# Design review: a minibinder against a DUF4178 domain-containing protein

The target was a DUF4178 domain-containing protein from Bacteroidota.

Target sequence: MNTKHSSKIITKLNRDTKEGTIKWEVNRNKPSSLSGSEVLTDNVYTCKVLDKQFRLFKYQSKFYYDEGVYEWTDNFRLEFVDGWGNSEWAFPDNIAIYDLYETVRFKTSNIESFIDKF

Starting binder sequence: VEVLRFPLRPPSGSTDIIEVARRYERALLEEAVELLGLEDAEAEVEVDELSDDVASLDFYFEDGRSVRVIVRARPQPR

All structures and binding outcomes here were predicted by computation, and none was measured in an assay.

## The first strand, the helix and the C-terminal loop

In step 1, the predicted binding call for F to Q at position 6 with E to Q at position 31 was a large loss. The binder's F6 had rested against target S37, K62 and Y64, while its E31 had formed a salt bridge with K62 and a hydrogen bond with Y64. The variant could not be placed reliably. Losing the ring, the charge or both could have been responsible.

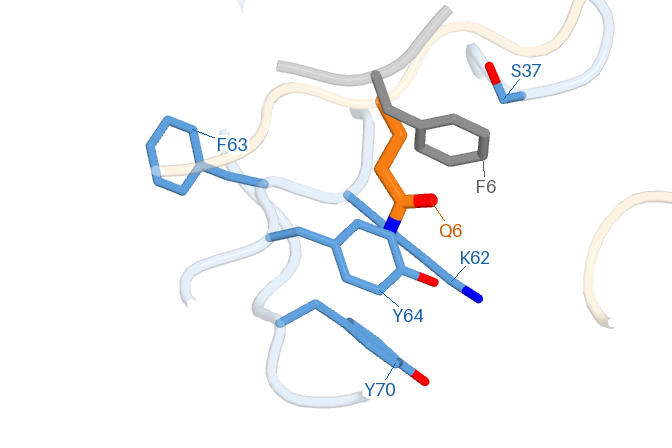
F to Q at position 6, overlaid on the earlier pose, with the old side chain gray, the new one orange and target residues including S37, K62 and Y64 blue. These views use one predicted model apiece and draw its polar contacts as dashes; the discussion ignores those that don't recur across predictions.

Step 2 combined R to H at position 26 with Q to N at position 76, and modelled engagement fell far below the incumbent's. Binder R26 had only grazed target E67, and binder Q76 had only grazed target F63. No dependable binding position emerged, a result such faint contacts did not explain.

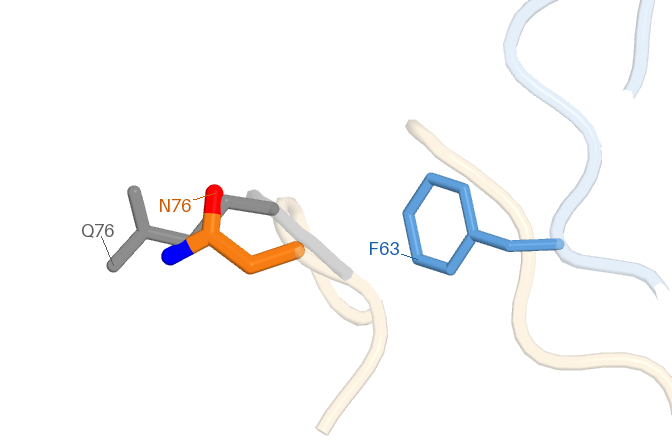
Q to N at position 76, overlaid on the earlier pose beside target F63.

Step 3, P to F at position 75: a better binder by prediction, and the new incumbent. The proline had made no lasting target contact, and the phenylalanine merely brushed target F63. Replacing a rigid proline may have let the loop settle differently, since the new contact alone seemed too light to explain the gain.

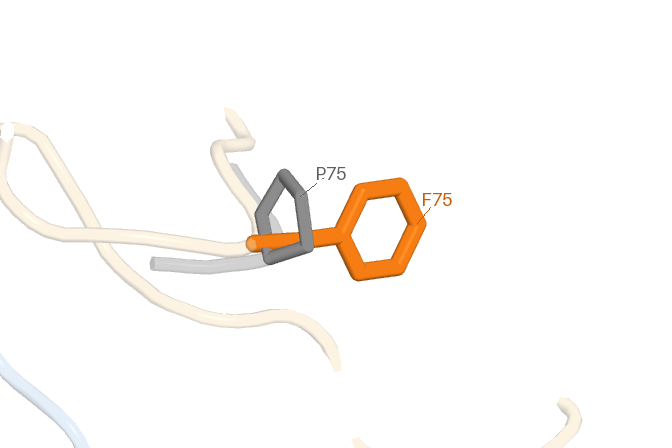
P to F at position 75, with no target residue near enough to be drawn.

The bottom line on step 4, Q to S at position 76, was that computed binding was essentially unaffected. Both polar side chains only skimmed target F63, suggesting that this loop position contributed little directly. The binder kept Q76.

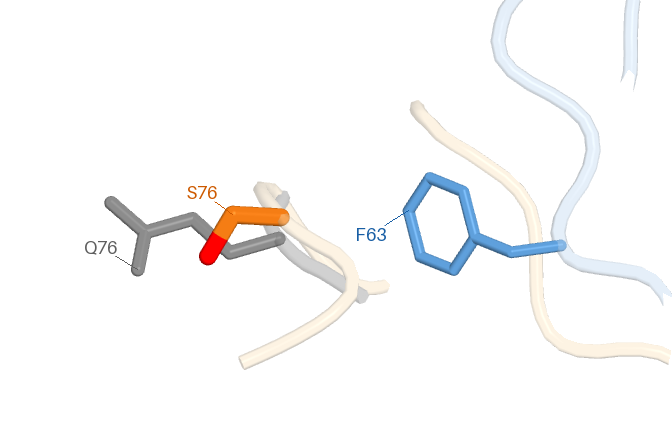
Q to S at position 76, beside target F63.

With F to Y at position 6 and Y to K at position 24, in step 5, affinity was expected to drop sharply. On the binder's helix, Y24 had lain along target Y64 through E67 and hydrogen-bonded to the backbone of Y65. The variant had no trustworthy pose. Lysine probably could not replace that broad ring, although the hydroxyl added at position 6, near target K62 and Y64, may also have interfered.

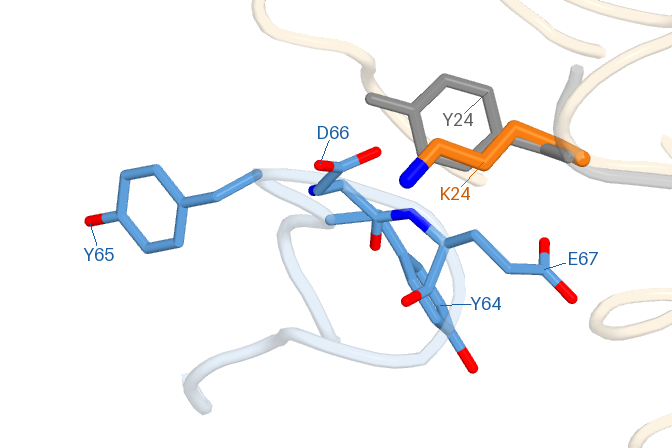
Y to K at position 24, overlaid on the earlier pose with target Y64 through E67.

For step 6, E to K at position 25 with R to A at position 74, the computed call was a heavy loss. Binder E25 had scarcely reached target E67, whereas binder R74 had leaned on target F63 and paired with D93. With no reliable complex to inspect, the charge reversal and the truncation both remained plausible causes.

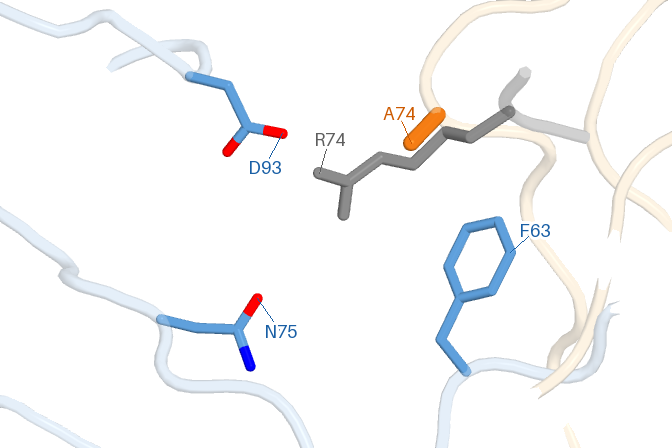
R to A at position 74, overlaid on the earlier pose with target F63, N75 and D93.

## Around the target's G36 loop

Step 7 brought V to M at position 1 and L to F at position 35, and predicted engagement improved. Binder position 1 made no steady target contact before or after, but F35 packed against target G36, which the leucine had not done. Glycine leaves backbone exposed for a flat ring to cover, a plausible but unisolated source of the gain. Both substitutions were carried forward.

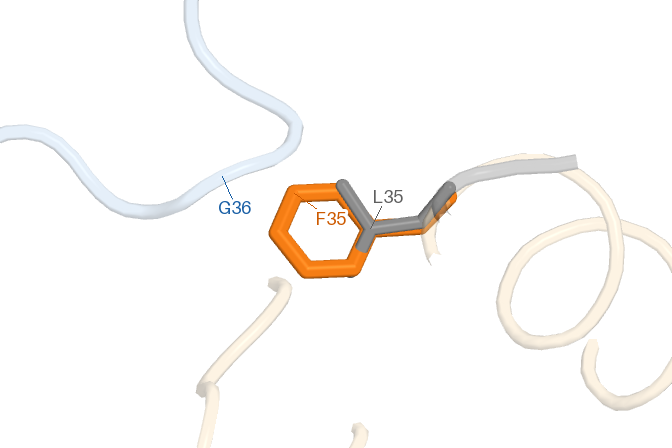
L to F at position 35, beside target G36.

Step 8, L to Q at position 4 with R to M at position 26: a far worse predicted binder. Binder L4 had covered target G36 and S37, where a polar amide may have fitted poorly, and the variant found no convincing placement. However, both variants that replaced binder R26 had now fared badly despite its marginal contact with target E67, so position 4 could not take the blame alone.

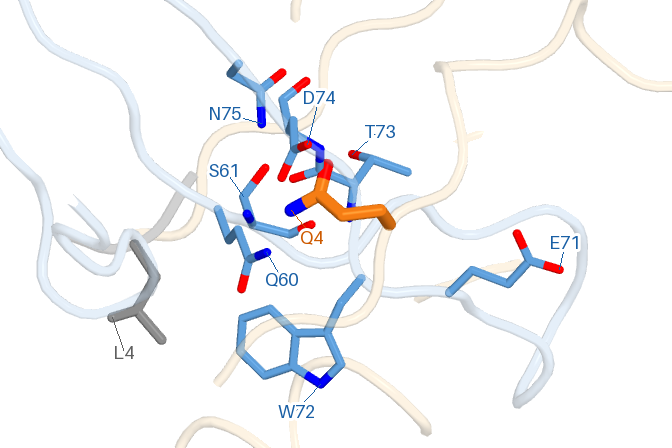
L to Q at position 4, overlaid on the earlier pose, with target residues including Q60, S61 and W72.

Step 9, V to I at position 3, came down to no real change in modelled binding. Either residue made a backbone hydrogen bond to the backbone of target G36, which presumably left the extra carbon with little to do. The incumbent retained V3.

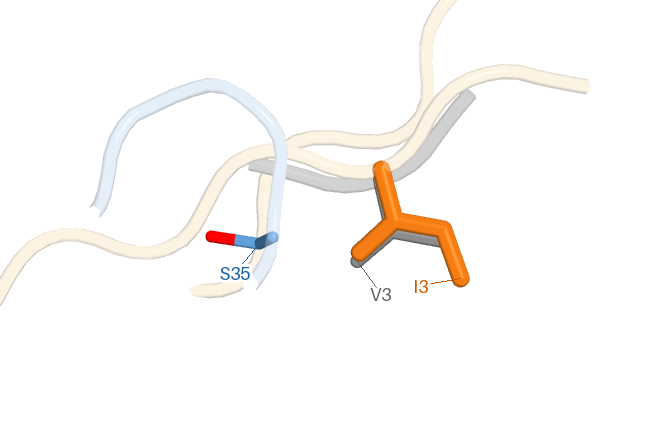
V to I at position 3, beside target S35.

## Along the target's K62 to E67 stretch and its flanks

Given Y to K at position 24 and A to T at position 27, in step 10, affinity was predicted to fall steeply. The binder gave up the ring spanning target Y64 through E67, and its small A27, which had sat against Y64, became branched and bulkier. No credible pose remained. A second poor result with K24 pointed toward the lost ring, though crowding by threonine was also possible.

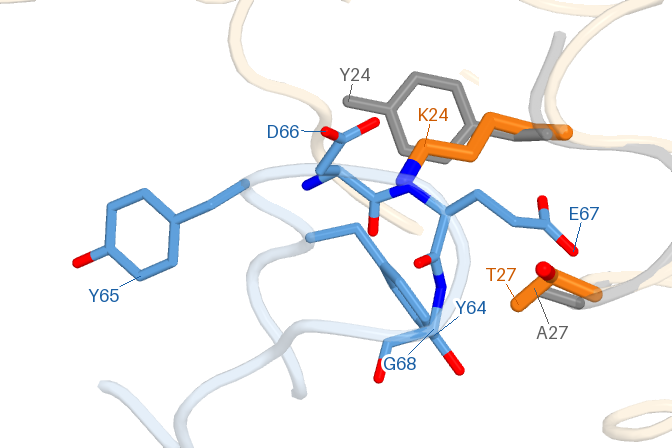
Y to K at position 24 and A to T at position 27, overlaid on the earlier pose with target Y64 through G68.

The predicted call for step 11, R to M at position 74, was no change, and the incumbent stood. Methionine preserved the packing against target F63 but lost the salt bridge to D93, which binder R78 took up instead. A charge at position 74 thus appeared dispensable, at least with a long side chain there and another arginine nearby.

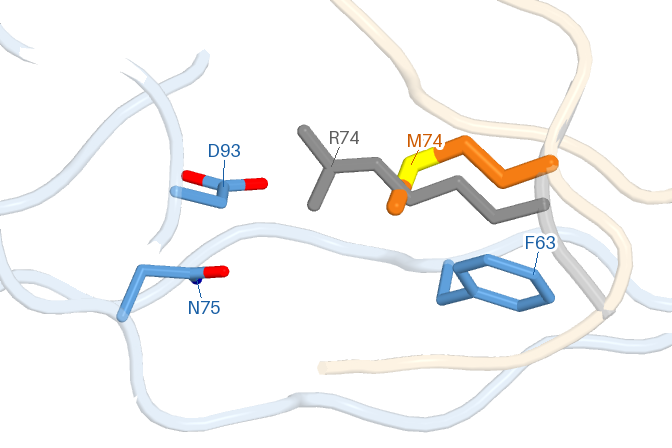
R to M at position 74, with target F63, N75 and D93.

In step 12, Y to F at position 24 left computed engagement comparable to the incumbent's, and it was not adopted. The ring still lay along target Y64 through E67, but the hydrogen bonds to the backbone of Y65 and D66 disappeared, while binder R26 gained a salt bridge to target E67. This suggested that the ring mattered more than its hydroxyl, though the new bridge may have compensated.

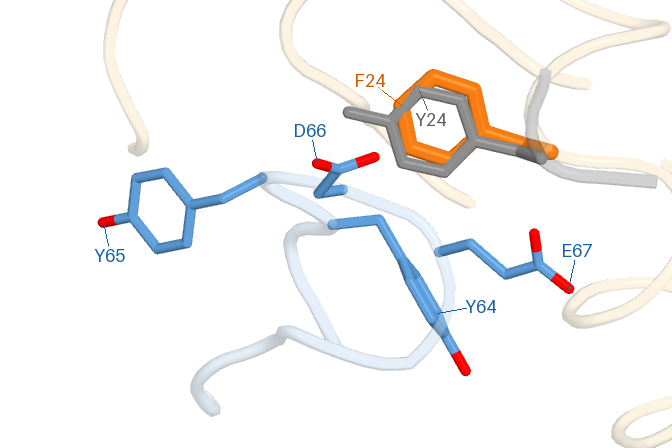
Y to F at position 24, with target Y64 through E67.

Step 13, P to D at position 7 with L to I at position 8: no appreciable change in predicted binding. Unlike proline, aspartate has a backbone NH, and binder D7 added a backbone hydrogen bond with target K62 while keeping the one with Y64. Binder I8 still touched target Y64, and binder R72 paired with target D93. Hydrogen bonds lost from the helix to target D66 and E67 may have offset these additions. Neither substitution was kept.

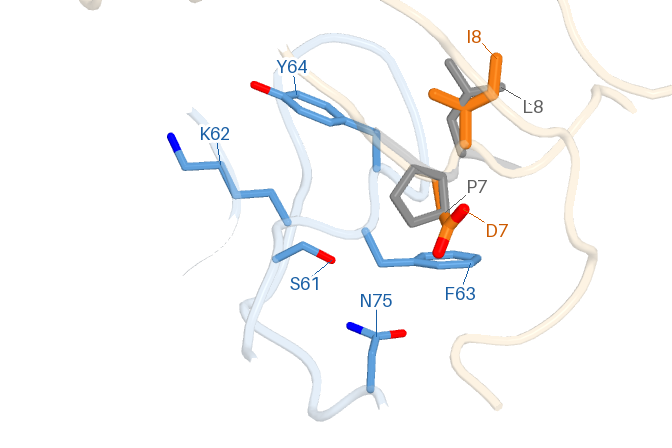
P to D at position 7 and L to I at position 8, with target residues including K62, F63 and Y64.

The bottom line on step 14, F to L at position 6 with R to H at position 9, was much poorer modelled binding. Binder H9 retained the arginine's contacts with target F63, Y64 and Y65, but binder L6 no longer reached target K62. Binder A27 also left target Y64 and E67, and the bridge from binder R74 to target D93 broke. The interface seemed to have loosened widely, through either substitution or both.

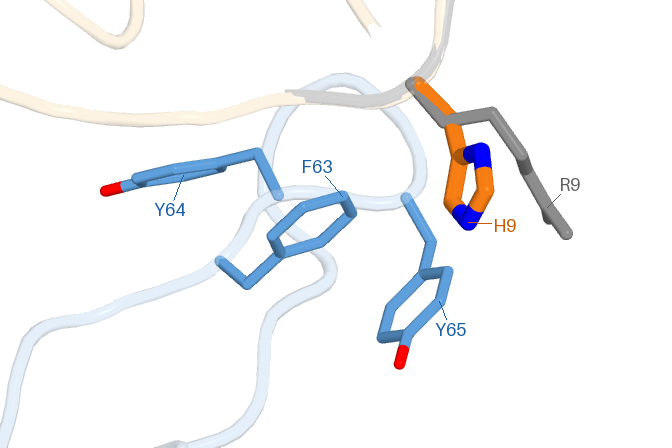
R to H at position 9, with target F63, Y64 and Y65.

After R to S at position 5 and Y to D at position 24, in step 15, expected affinity decreased greatly. Binder S5 kept its backbone hydrogen bonds to target S35 and S37 but lost the arginine's packing against S35 and E38. Binder D24 held on to target E67, gave up Y64 and Y65, and placed a negative charge near D66. Repulsion and reduced packing probably both contributed.

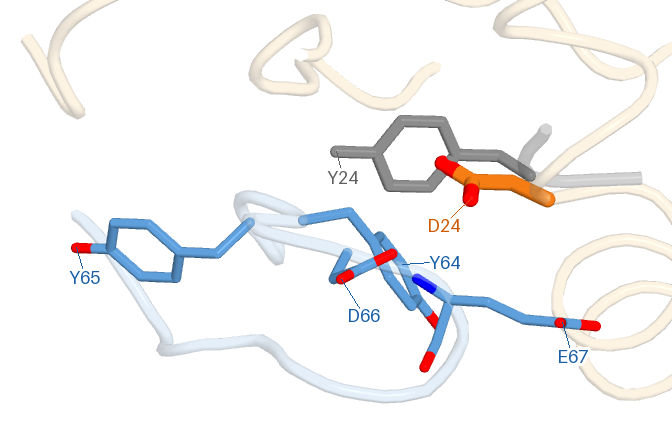
Y to D at position 24, with target Y64 through E67.

For step 16, P to V at position 7 with R to F at position 9, the modelled call was a large loss. Both new residues maintained the earlier contacts across target F63, Y64 and Y65, so local contacts did not explain it. The cost may have arisen at the helix, where binder A27 parted from target Y64 and E67, and binder Y24 lost its hydrogen bond to target D66.

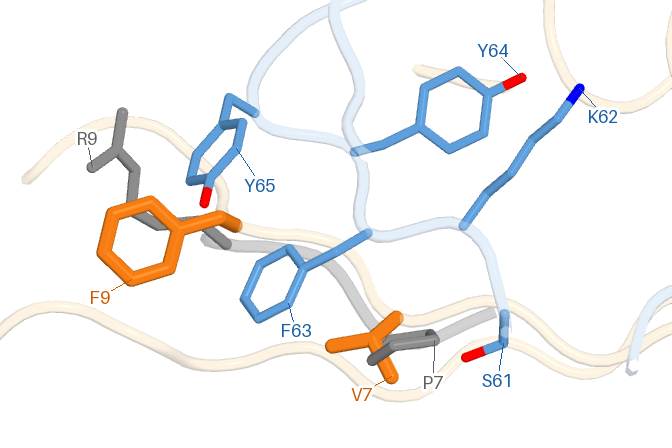
P to V at position 7 and R to F at position 9, with target S61 through Y65.

Step 17 paired R to L at position 5 with P to V at position 7, and predicted engagement was reduced relative to the incumbent. The strand's backbone hydrogen bonds survived, but binder L5 did not pack against target S35 or E38. Binder A27 again lost its contacts, and binder R74 came away from target F63. Both V7 variants had fared worse, although valine was never tested alone.

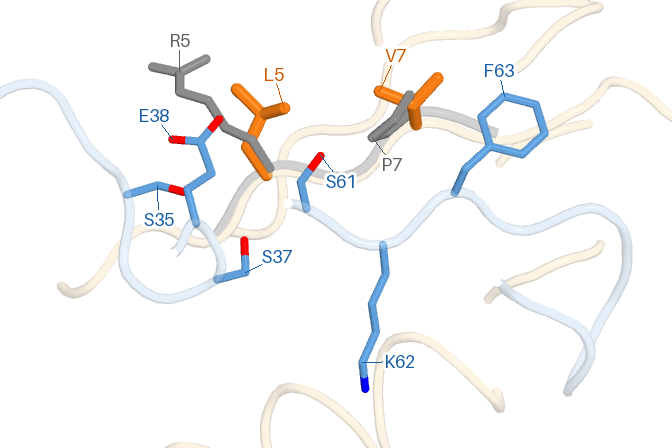
R to L at position 5 and P to V at position 7, with target residues including S35, E38 and F63.

Step 18, F to Y at position 35 with V to A at position 71: about the same computed binding, so the incumbent remained. Binder Y35 covered target G36 as phenylalanine had, suggesting that either ring served, and position 71 stayed out of steady contact. Binder R5 gained a salt bridge with target E38 and a hydrogen bond to S33, but also approached the like charge of target R77.

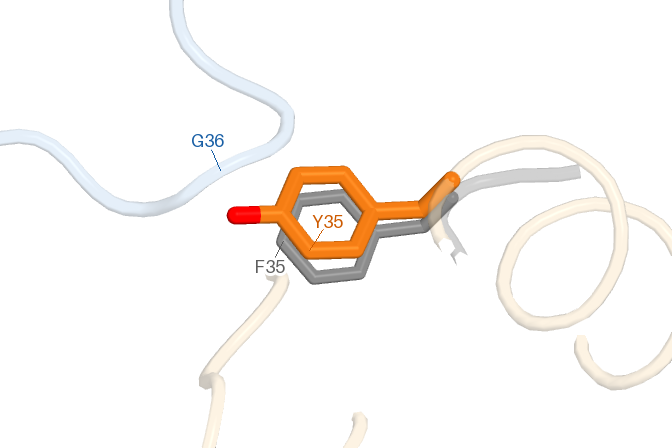
F to Y at position 35, beside target G36.

With R to T at position 5 and Y to W at position 24, in step 19, affinity was predicted to decline severely. Binder T5 kept only the backbone hydrogen bonds. Binder W24 touched target Y64 and D66 but lost Y65, E67 and the tyrosine's hydrogen bonds, and binder A27 lifted off target Y64. Tryptophan may have been too bulky, though every variant lacking R5 had also done worse.

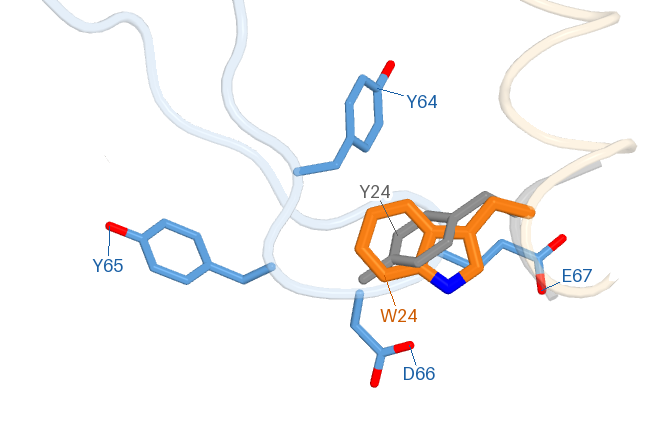
Y to W at position 24, with target Y64 through E67.

## The whole interface

The best design by prediction carried V to M at position 1, L to F at position 35 and P to F at position 75. It outranked the start, and its interface was modelled with confidence.

Final binder sequence: MEVLRFPLRPPSGSTDIIEVARRYERALLEEAVEFLGLEDAEAEVEVDELSDDVASLDFYFEDGRSVRVIVRARFQPR

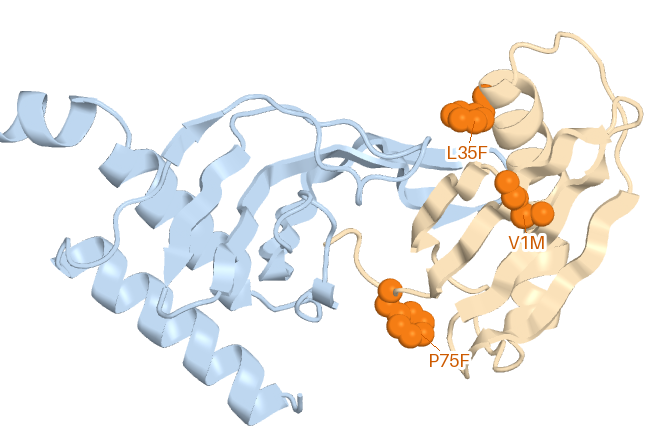
The final complex, with the target pale blue, the binder pale orange and side chains that differ from the start as orange spheres.

The predictions favored a binder whose backbone, at positions 3, 5, 7 and 9, hydrogen-bonded to target S35 through S37 and Y64. Around target Y64 they favored F6, an aliphatic residue at position 8, tyrosine or phenylalanine at 24, a small A27, and an acidic E31 paired with target K62. Every reliably placed variant that did worse had lost the packing of binder A27 on target Y64, whereas losing only its hydrogen bond was tolerated. On the flanks, a ring at position 35 suited target G36, a long side chain at 74 suited target F63, and binder R23 paired with target D66.

The substitutions to avoid were all seen in pairs, so each warning remained an inference. The predictions disfavored a charged or oversized residue at binder position 24, valine at position 7, and the replacements tried for binder L4, R5, F6, R9 and R26.